Target, the acetyltransferase RimL: MLMVGKGVVEWVASKTSEFNGFGTDIGIGWAKNGQLVAGVAYANWNGVNVECHIASDGSRSWLTRRYLWTILDYPFNQLKCQRITACVVESNRDSARFVKHLGFILEARLKDAHPTGDILIFCLKRQNCRFLQMRIHHEKLAA

Starting minibinder: MSEEEDELEVKIIEKAEKIKKAALKEFKKRGLSVEEAKKLFKKRVLEEGITDEFTLDLAIEDLADEYEELIQ

In silico complex, binder last:
């Protein structure tokens, strides 16, 4: 089930050890039995790019059509971004697999930028987002 | 309505996840390649009645990624 707002951002911050948060209240999460299992915090939108801070609990129950479409529709179609940036701590393998499923490509590595290792900077461009194409195709099948 | 469809989709995803978790150590012990593992996993998921193409494709990608890490 979708959850939105500051509570999602706080959950993402706790999962990624981001002690000062991300400077945003805009979050989109997926909950199972009232508990978040995945979340995205959106920060520093400039009209072209938005930063996505991503966490999951390691489950796969968030790989639903609705969640995947929603977290990509917001930045690309509502914020009108041409690209989005995901910041992933190297030690967070669940978040790294998350961004790989979304089609993100590693663009940069910030050496020793986090207490537990490197920060990986991933990029996803609109033309490479397969879920927007899949979403359009599946929308005619969703009842 | 659409909430019920989400709940059904989650159950299907979780079923495929259980099949994956049960299979990973077996596949490694048998020495399967990534491609062999994907094929056998797909067969097992289909045998459980999971035919939804979206769910199946994502589950196979997820297995492949996790299995690649496991066998390295």
């Amino acid at each position: 089930m979708l959850m939105v707002g500051k509570g999602v951002v706080e959950w993402v911050a706790s999962k990624t050890s981001e002690f000062n948060g991300f400077g945003t209240d805009i979050g989109i999460g997926w909950a199972k039995n009232g508990q978040l299992v995945a979340g995205v915090a959106y920060a520093n939108w400039n009209g072209v790019n938005v930063e996505c801070h991503i966490a999951s609990d390691g489950s796969r129950s968030w790989l639903t059509r609705r969640y995947l479409w929603t977290i990509l529709d917001y930045p690309f179609n509502q914020l009108k971004c041409q690209r989005i940036t995901a910041c992933v701590v190297e030690s967070n393998r669940d978040s790294a697999r998350f961004v790989k499923h979304l089609g993100f490509i590693l663009e940069a590595r910030l050496k020793d930028a986090h207490p537990t290792g490197d920060i990986l900077i991933f990029c996803l461009k609109r033309q490479n987002c397969r879920f927007l194409q899949m979403r359009i195709h599946h929308e005619k099948l969703a009842a | 309505m659409s909430e019920e469809e989400d709940e059904l989709e989650v159950k299907i995803i979780e079923k495929a996840e259980k099949i994956k978790k049960a299979a990973l150590k077996e596949f490694k012990k048998r020495g399967l390649s990534v491609e062999e593992a994907k094929k056998l996993f797909k067969k097992r998921v289909l045998e459980e009645g999971i035919t939804d193409e979206f769910t199946l494709d994502l589950a196979i990608e997820d297995l492949a990624d996790e299995y690649e890490e496991l066998i390295q």

All structures and binding outcomes described here were computed rather than measured.

Round 1 tested E17→D in binder helix 1. With this substitution, the starting design was predicted to be outperformed. Both glutamate and aspartate lay against target R60, so the contacts did not explain the gain, although a shorter acid may lose less flexibility on binding. The variant became the current lead.

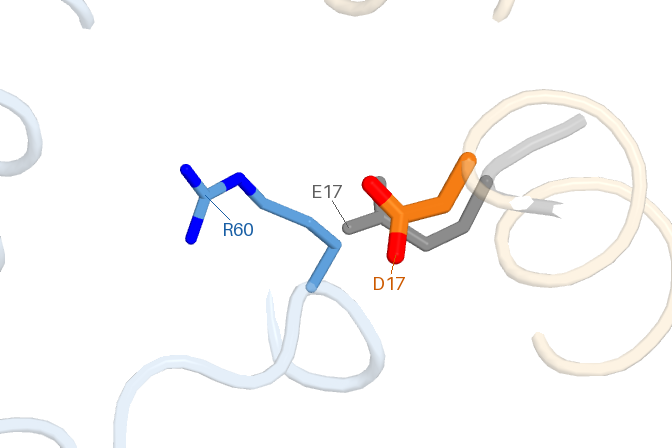
E17→D beside target R60, with the old side chain in gray, the new one in orange and target residues in blue. Here and below, any dashes link polar atoms that lie close in one sampled model; the description keeps to bonds found in a majority of the models.

Round 2 tested D62→K in binder helix 3. All told, the variant was predicted to bind far more weakly. D62 had contacted target R60 and H101 and formed a salt bridge with R60, whereas the lysine variant could not be placed reliably on the target. Reversing the charge probably turned attraction to the arginine into repulsion. D62 was retained.

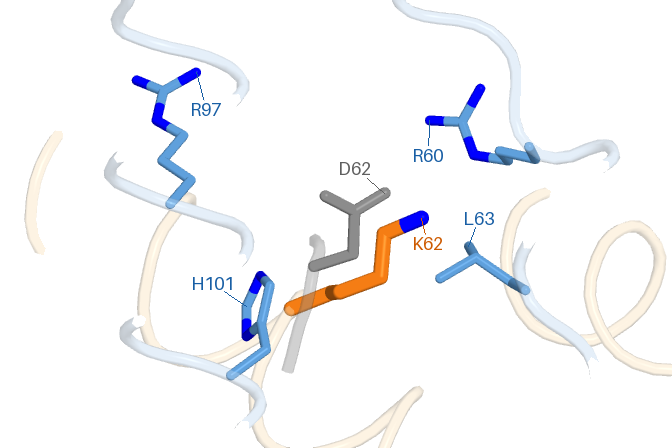
D62→K with target R60, L63, R97 and H101.

For E66→I in helix 3, round 3, the predicted outcome was essentially no change in affinity. A salt bridge to target R60 gave way to packing against target R97, and binder I13 lost contact with target L63. The new packing may have offset these losses. The substitution was not adopted.

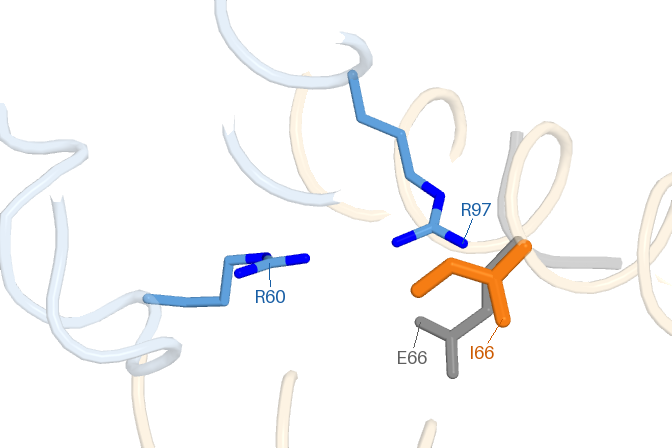
E66→I with target R60 and R97.

In round 4, the computed verdict on D62→A was an impaired binder. Alanine still touched target R60 but lacked the salt bridge and the contact with target H101. Binder V10 and I13 also lost their contacts with target S61 and L63, respectively. That removing the charge hurt, though less than reversing it, suggested that the carboxylate itself contributed. D62 stayed.

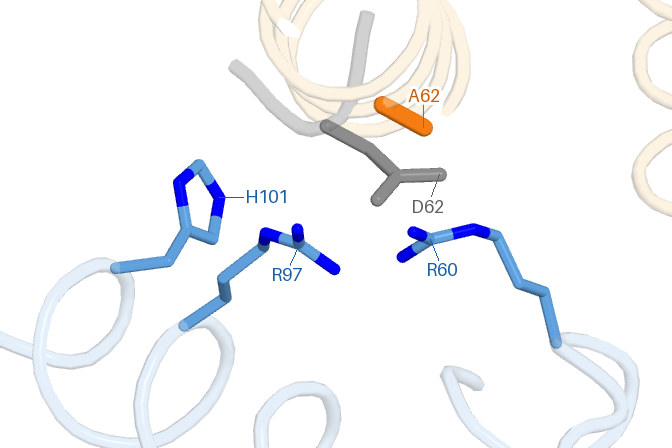
D62→A with target R60, R97 and H101.

Round 5 introduced E61→R in helix 3. The current lead was predicted to remain the better binder, and was kept. E61 had formed a salt bridge with target R130; arginine instead rested against target H101 and brought a positive charge close to R130. Binder D57 picked up a salt bridge to R130, apparently without making up the loss.

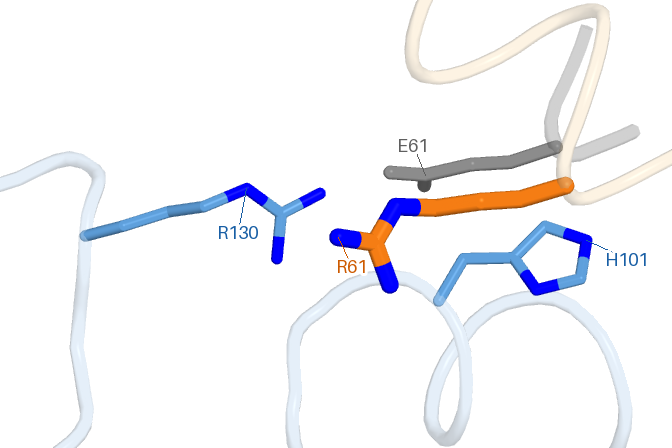
E61→R with target H101 and R130.

Round 6 tested I13→V in helix 1. Overall, the variant was expected to bind about as well as the current lead. The smaller valine kept isoleucine's contacts with target R60 and L63 but not T64. Meanwhile, binder V10 met target W30, and binder E14 gained a hydrogen bond to target S61, perhaps in compensation. I13 was retained.

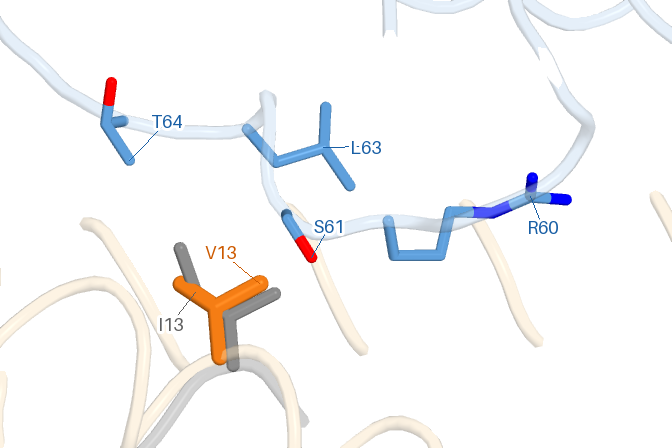
I13→V with target R60, S61, L63 and T64.

For D65→Y in helix 3, round 7, the predicted outcome was a gain of affinity. Aspartate had formed a salt bridge with target K100, whereas tyrosine packed against that lysine. An exposed ion pair often contributes little in water, and an aromatic ring may have gained more by covering the lysine's hydrocarbon chain. The current lead now carried E17→D + D65→Y.

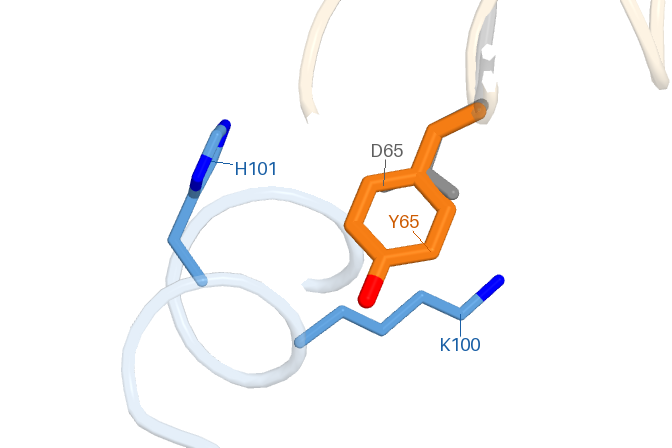
D65→Y with target K100 and H101.

In round 8, the modelled verdict on L58→W in helix 3 was a severely impaired binder. Leucine had rested on target F131. Tryptophan instead reached target L63, L68, F98 and H101, with a backbone hydrogen bond to H101, and binder Y65 gained contact with target R97. However, binder E61 lost its salt bridge to target R130, and binder D62 lost its packing against target R60 and its hydrogen bond to H101. The bulky ring appeared to disturb its polar neighbours, and L58 was kept.

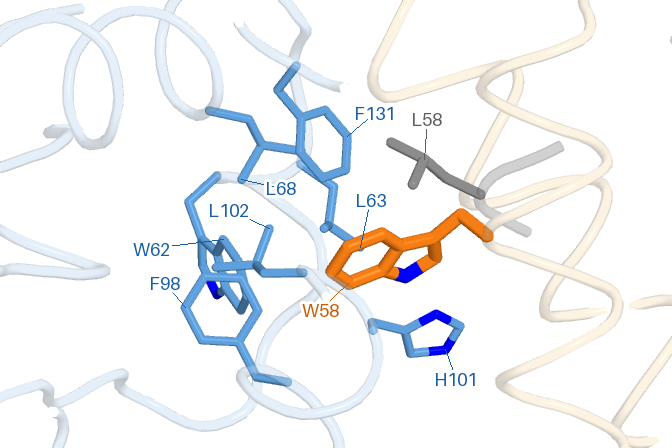
L58→W with target W62, L63, L68, F98, H101, L102 and F131.

Round 9 introduced E61→K. The current lead was predicted to bind better than this variant, and stood. Like arginine, lysine replaced the salt bridge to target R130 with a close approach of like charges. A new salt bridge from binder D57 to R130 and contact between binder Y65 and target H101 were apparently insufficient compensation.

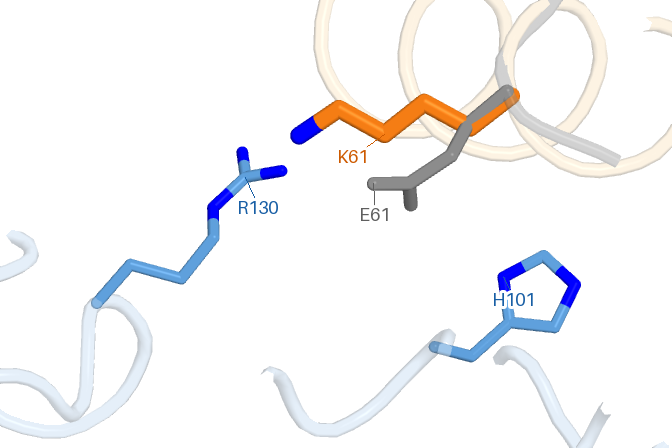
E61→K with target H101 and R130.

Round 10 tested E61→S. All told, the variant was predicted to bind far more weakly. Serine only grazed target H101 and R130. Binder I13 lost its packing against target R60 and T64, as did binder D62 against R60. In exchange, binder D17 and D57 formed salt bridges with R60 and R130, respectively, and binder Y65 met target R97. Because a neutral residue also hurt, repulsion alone seemed unable to explain this position's sensitivity. E61 stayed.

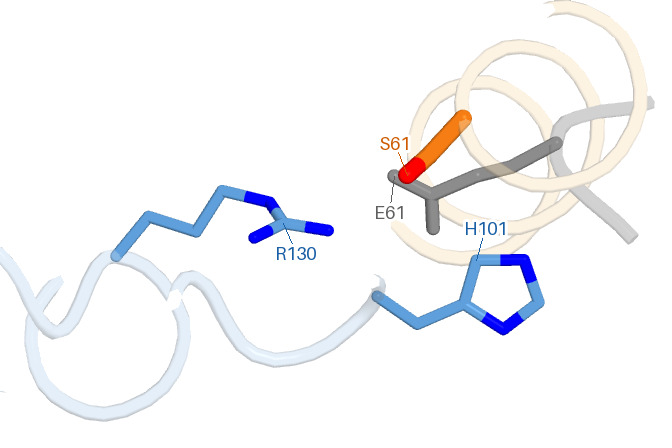
E61→S with target H101 and R130.

For E9→L in helix 1, round 11, the predicted outcome was a large loss of affinity. E9 had lain against target T64 and held target R65 through both a salt bridge and a hydrogen bond to its backbone. Leucine can form neither bond with its side chain, which probably explained why no dependable binding arrangement emerged. E9 was retained.

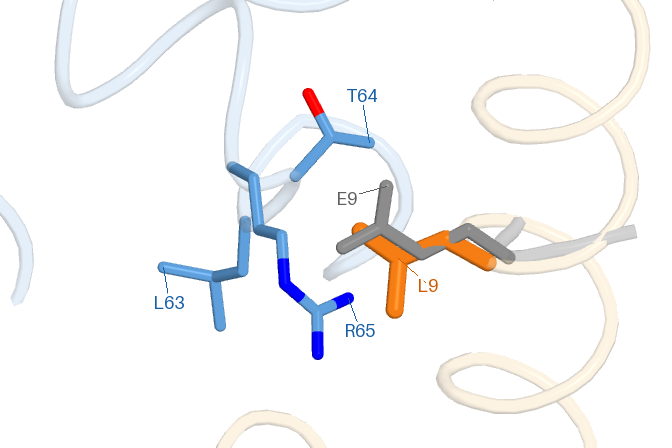
E9→L, laid onto the earlier design's pose, with target L63, T64 and R65.

In round 12, the computed verdict on T55→N in helix 3 was an improved binder. Threonine had made no consistent target contact, and asparagine merely brushed target R65. Binder Y65 gained contact with target H101, while binder F54 lost contact with target L68. These small changes did not clearly account for the gain. The current lead became E17→D + T55→N + D65→Y.

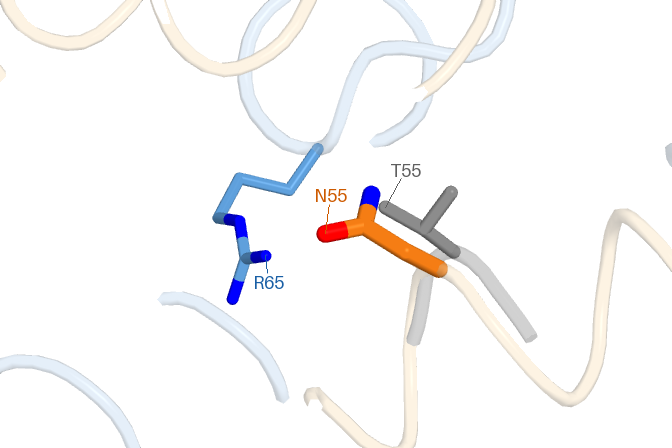
T55→N with target R65.

Round 13 applied E61→K to this new background. The current lead was again predicted to be the better binder, and was kept. E61 had by now added a hydrogen bond to target H101 to its salt bridge with target R130. Lysine lost both, and although it lay against R130, this put two positive charges together.

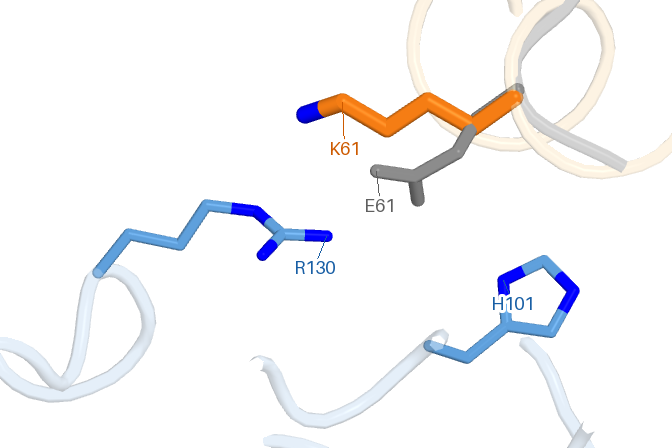
E61→K with target H101 and R130.

Round 14 revisited L58→W. Overall, the variant was expected to bind far more weakly. This time tryptophan kept leucine's contact with target F131 and added target L63, L68, F98, H101 and L102, while binder Y65 reached target R97. Yet binder F54 parted from target T64, and target R60 lost both its packing with binder D62 and its salt bridge with binder E66. Extra contacts again seemed to come at the expense of the surrounding interface. L58 stayed.

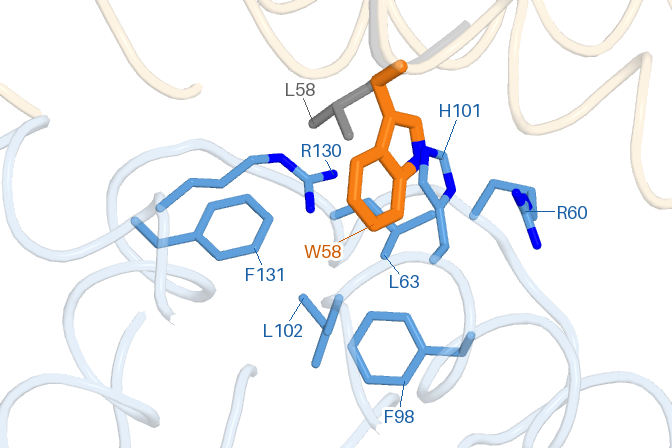
L58→W with target R60, L63, F98, H101, L102, R130 and F131.

For E69→D in helix 3, round 15, the predicted outcome was no appreciable change in affinity. Both acids formed salt bridges with target R93 and R97, whose long, flexible side chains could presumably accommodate the shorter reach. The current lead kept E69.

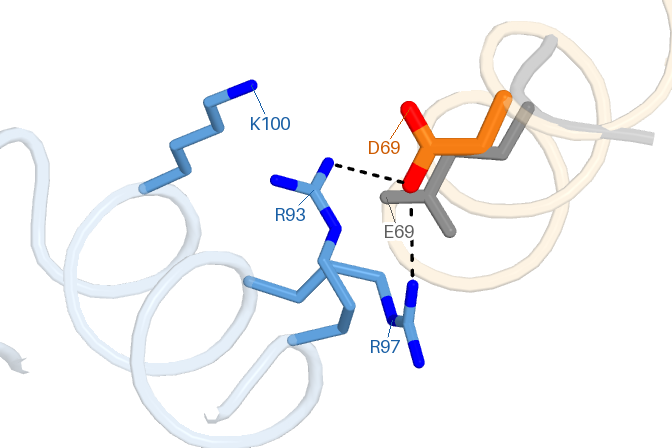
E69→D with target R93, R97 and K100.

In round 16, the modelled verdict on E61→Y was a greatly impaired binder. Tyrosine exchanged the hydrogen bond to target H101 and the salt bridge to target R130 for packing against target L63, F98 and H101, and the binder shifted position. Binder D57 paired with R130 and binder L58 met target L68, but binder E69 lost its salt bridge to target R97. Fitting the ring may have pulled the helix out of alignment. The variant was set aside.

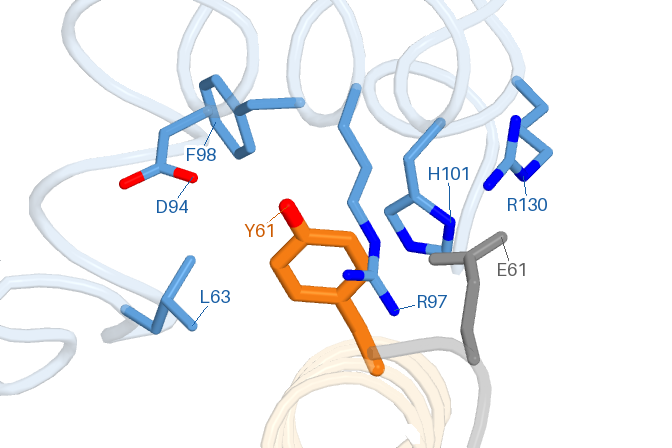
E61→Y with target L63, D94, R97, F98, H101 and R130.

Round 17 introduced E61→F. The current lead was predicted to remain by far the better binder, and was kept. Phenylalanine touched target H101 but made neither of glutamate's polar interactions. Binder Y65 moved from H101 to target R97, which lost its salt bridge with binder E69. New contacts from binder F54 to target L68 and binder D57 to target R130 apparently could not replace what the acid had supplied.

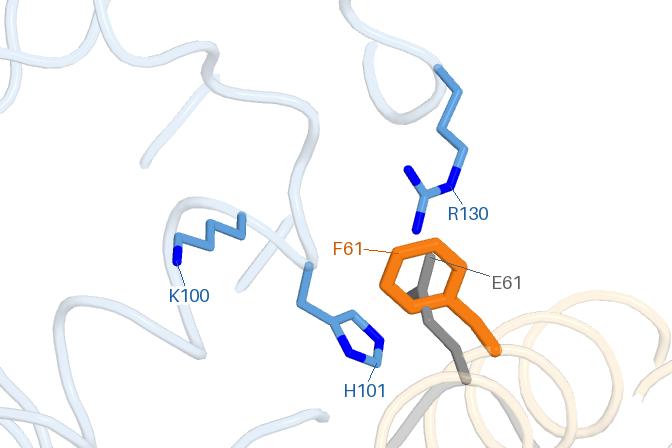
E61→F with target K100, H101 and R130.

Round 18 tested F54→W in helix 3. All told, the variant was predicted to bind more weakly. Tryptophan preserved phenylalanine's contacts with target T64, R65, F131 and M134 and added target L63 and L68, but binder L58 lost contact with F131. The larger ring may have crowded this leucine, one helical turn away. F54 was retained.

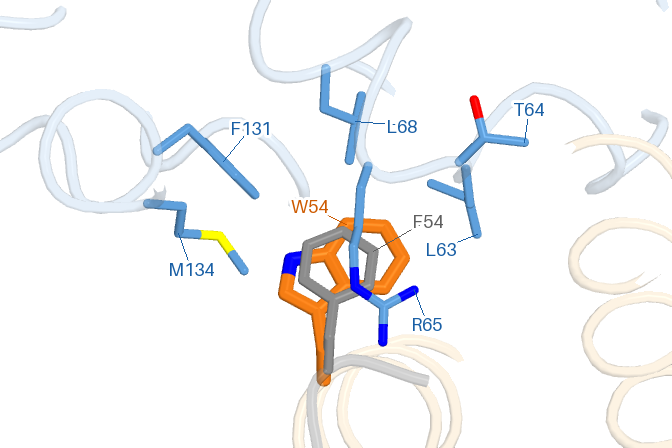
F54→W with target L63, T64, R65, L68, F131 and M134.

The best design overall carried E17→D + T55→N + D65→Y. It was predicted to bind far better than the starting design, with a confidently modelled interface.

Final sequence: MSEEEDELEVKIIEKADKIKKAALKEFKKRGLSVEEAKKLFKKRVLEEGITDEFNLDLAIEDLAYEYEELIQ

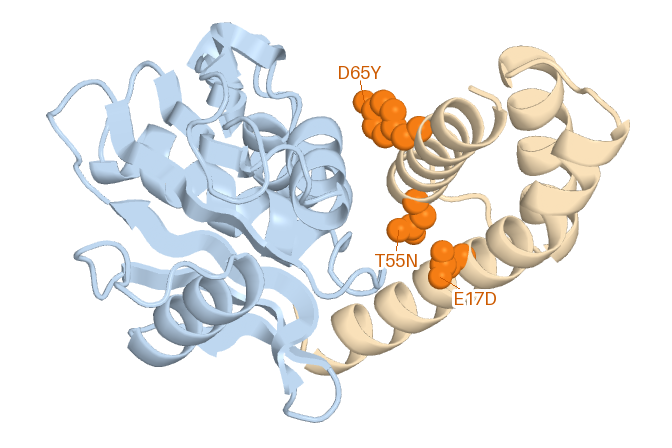
The final complex, with the target in pale blue, the binder in pale orange and the side chains that differ from the start as orange spheres.

Taken together, the predictions favored a binder that met this strongly basic surface with well-placed acids. The clearest requirements were binder E9 against target R65, binder E61 against target R130 and H101, and binder D62 against target R60 and H101. Binder D6, E14 and D52 formed further salt bridges with target R66, K32 and R65, respectively, but were never varied. Nonpolar contact was best supplied by binder F54 and L58 around target F131, and by tyrosine at binder position 65 against target K100 and H101. Aspartate at binder position 17 and asparagine at 55 were also favored, for less evident reasons. The binder tolerated valine at 13, isoleucine at 66 and either acid at 69.

The predictions argued against giving up the acids at binder positions 9, 61 and 62, where every replacement tried was detrimental, and against enlarging 54 or 58 to tryptophan, which touched more of the target but cost neighbouring contacts.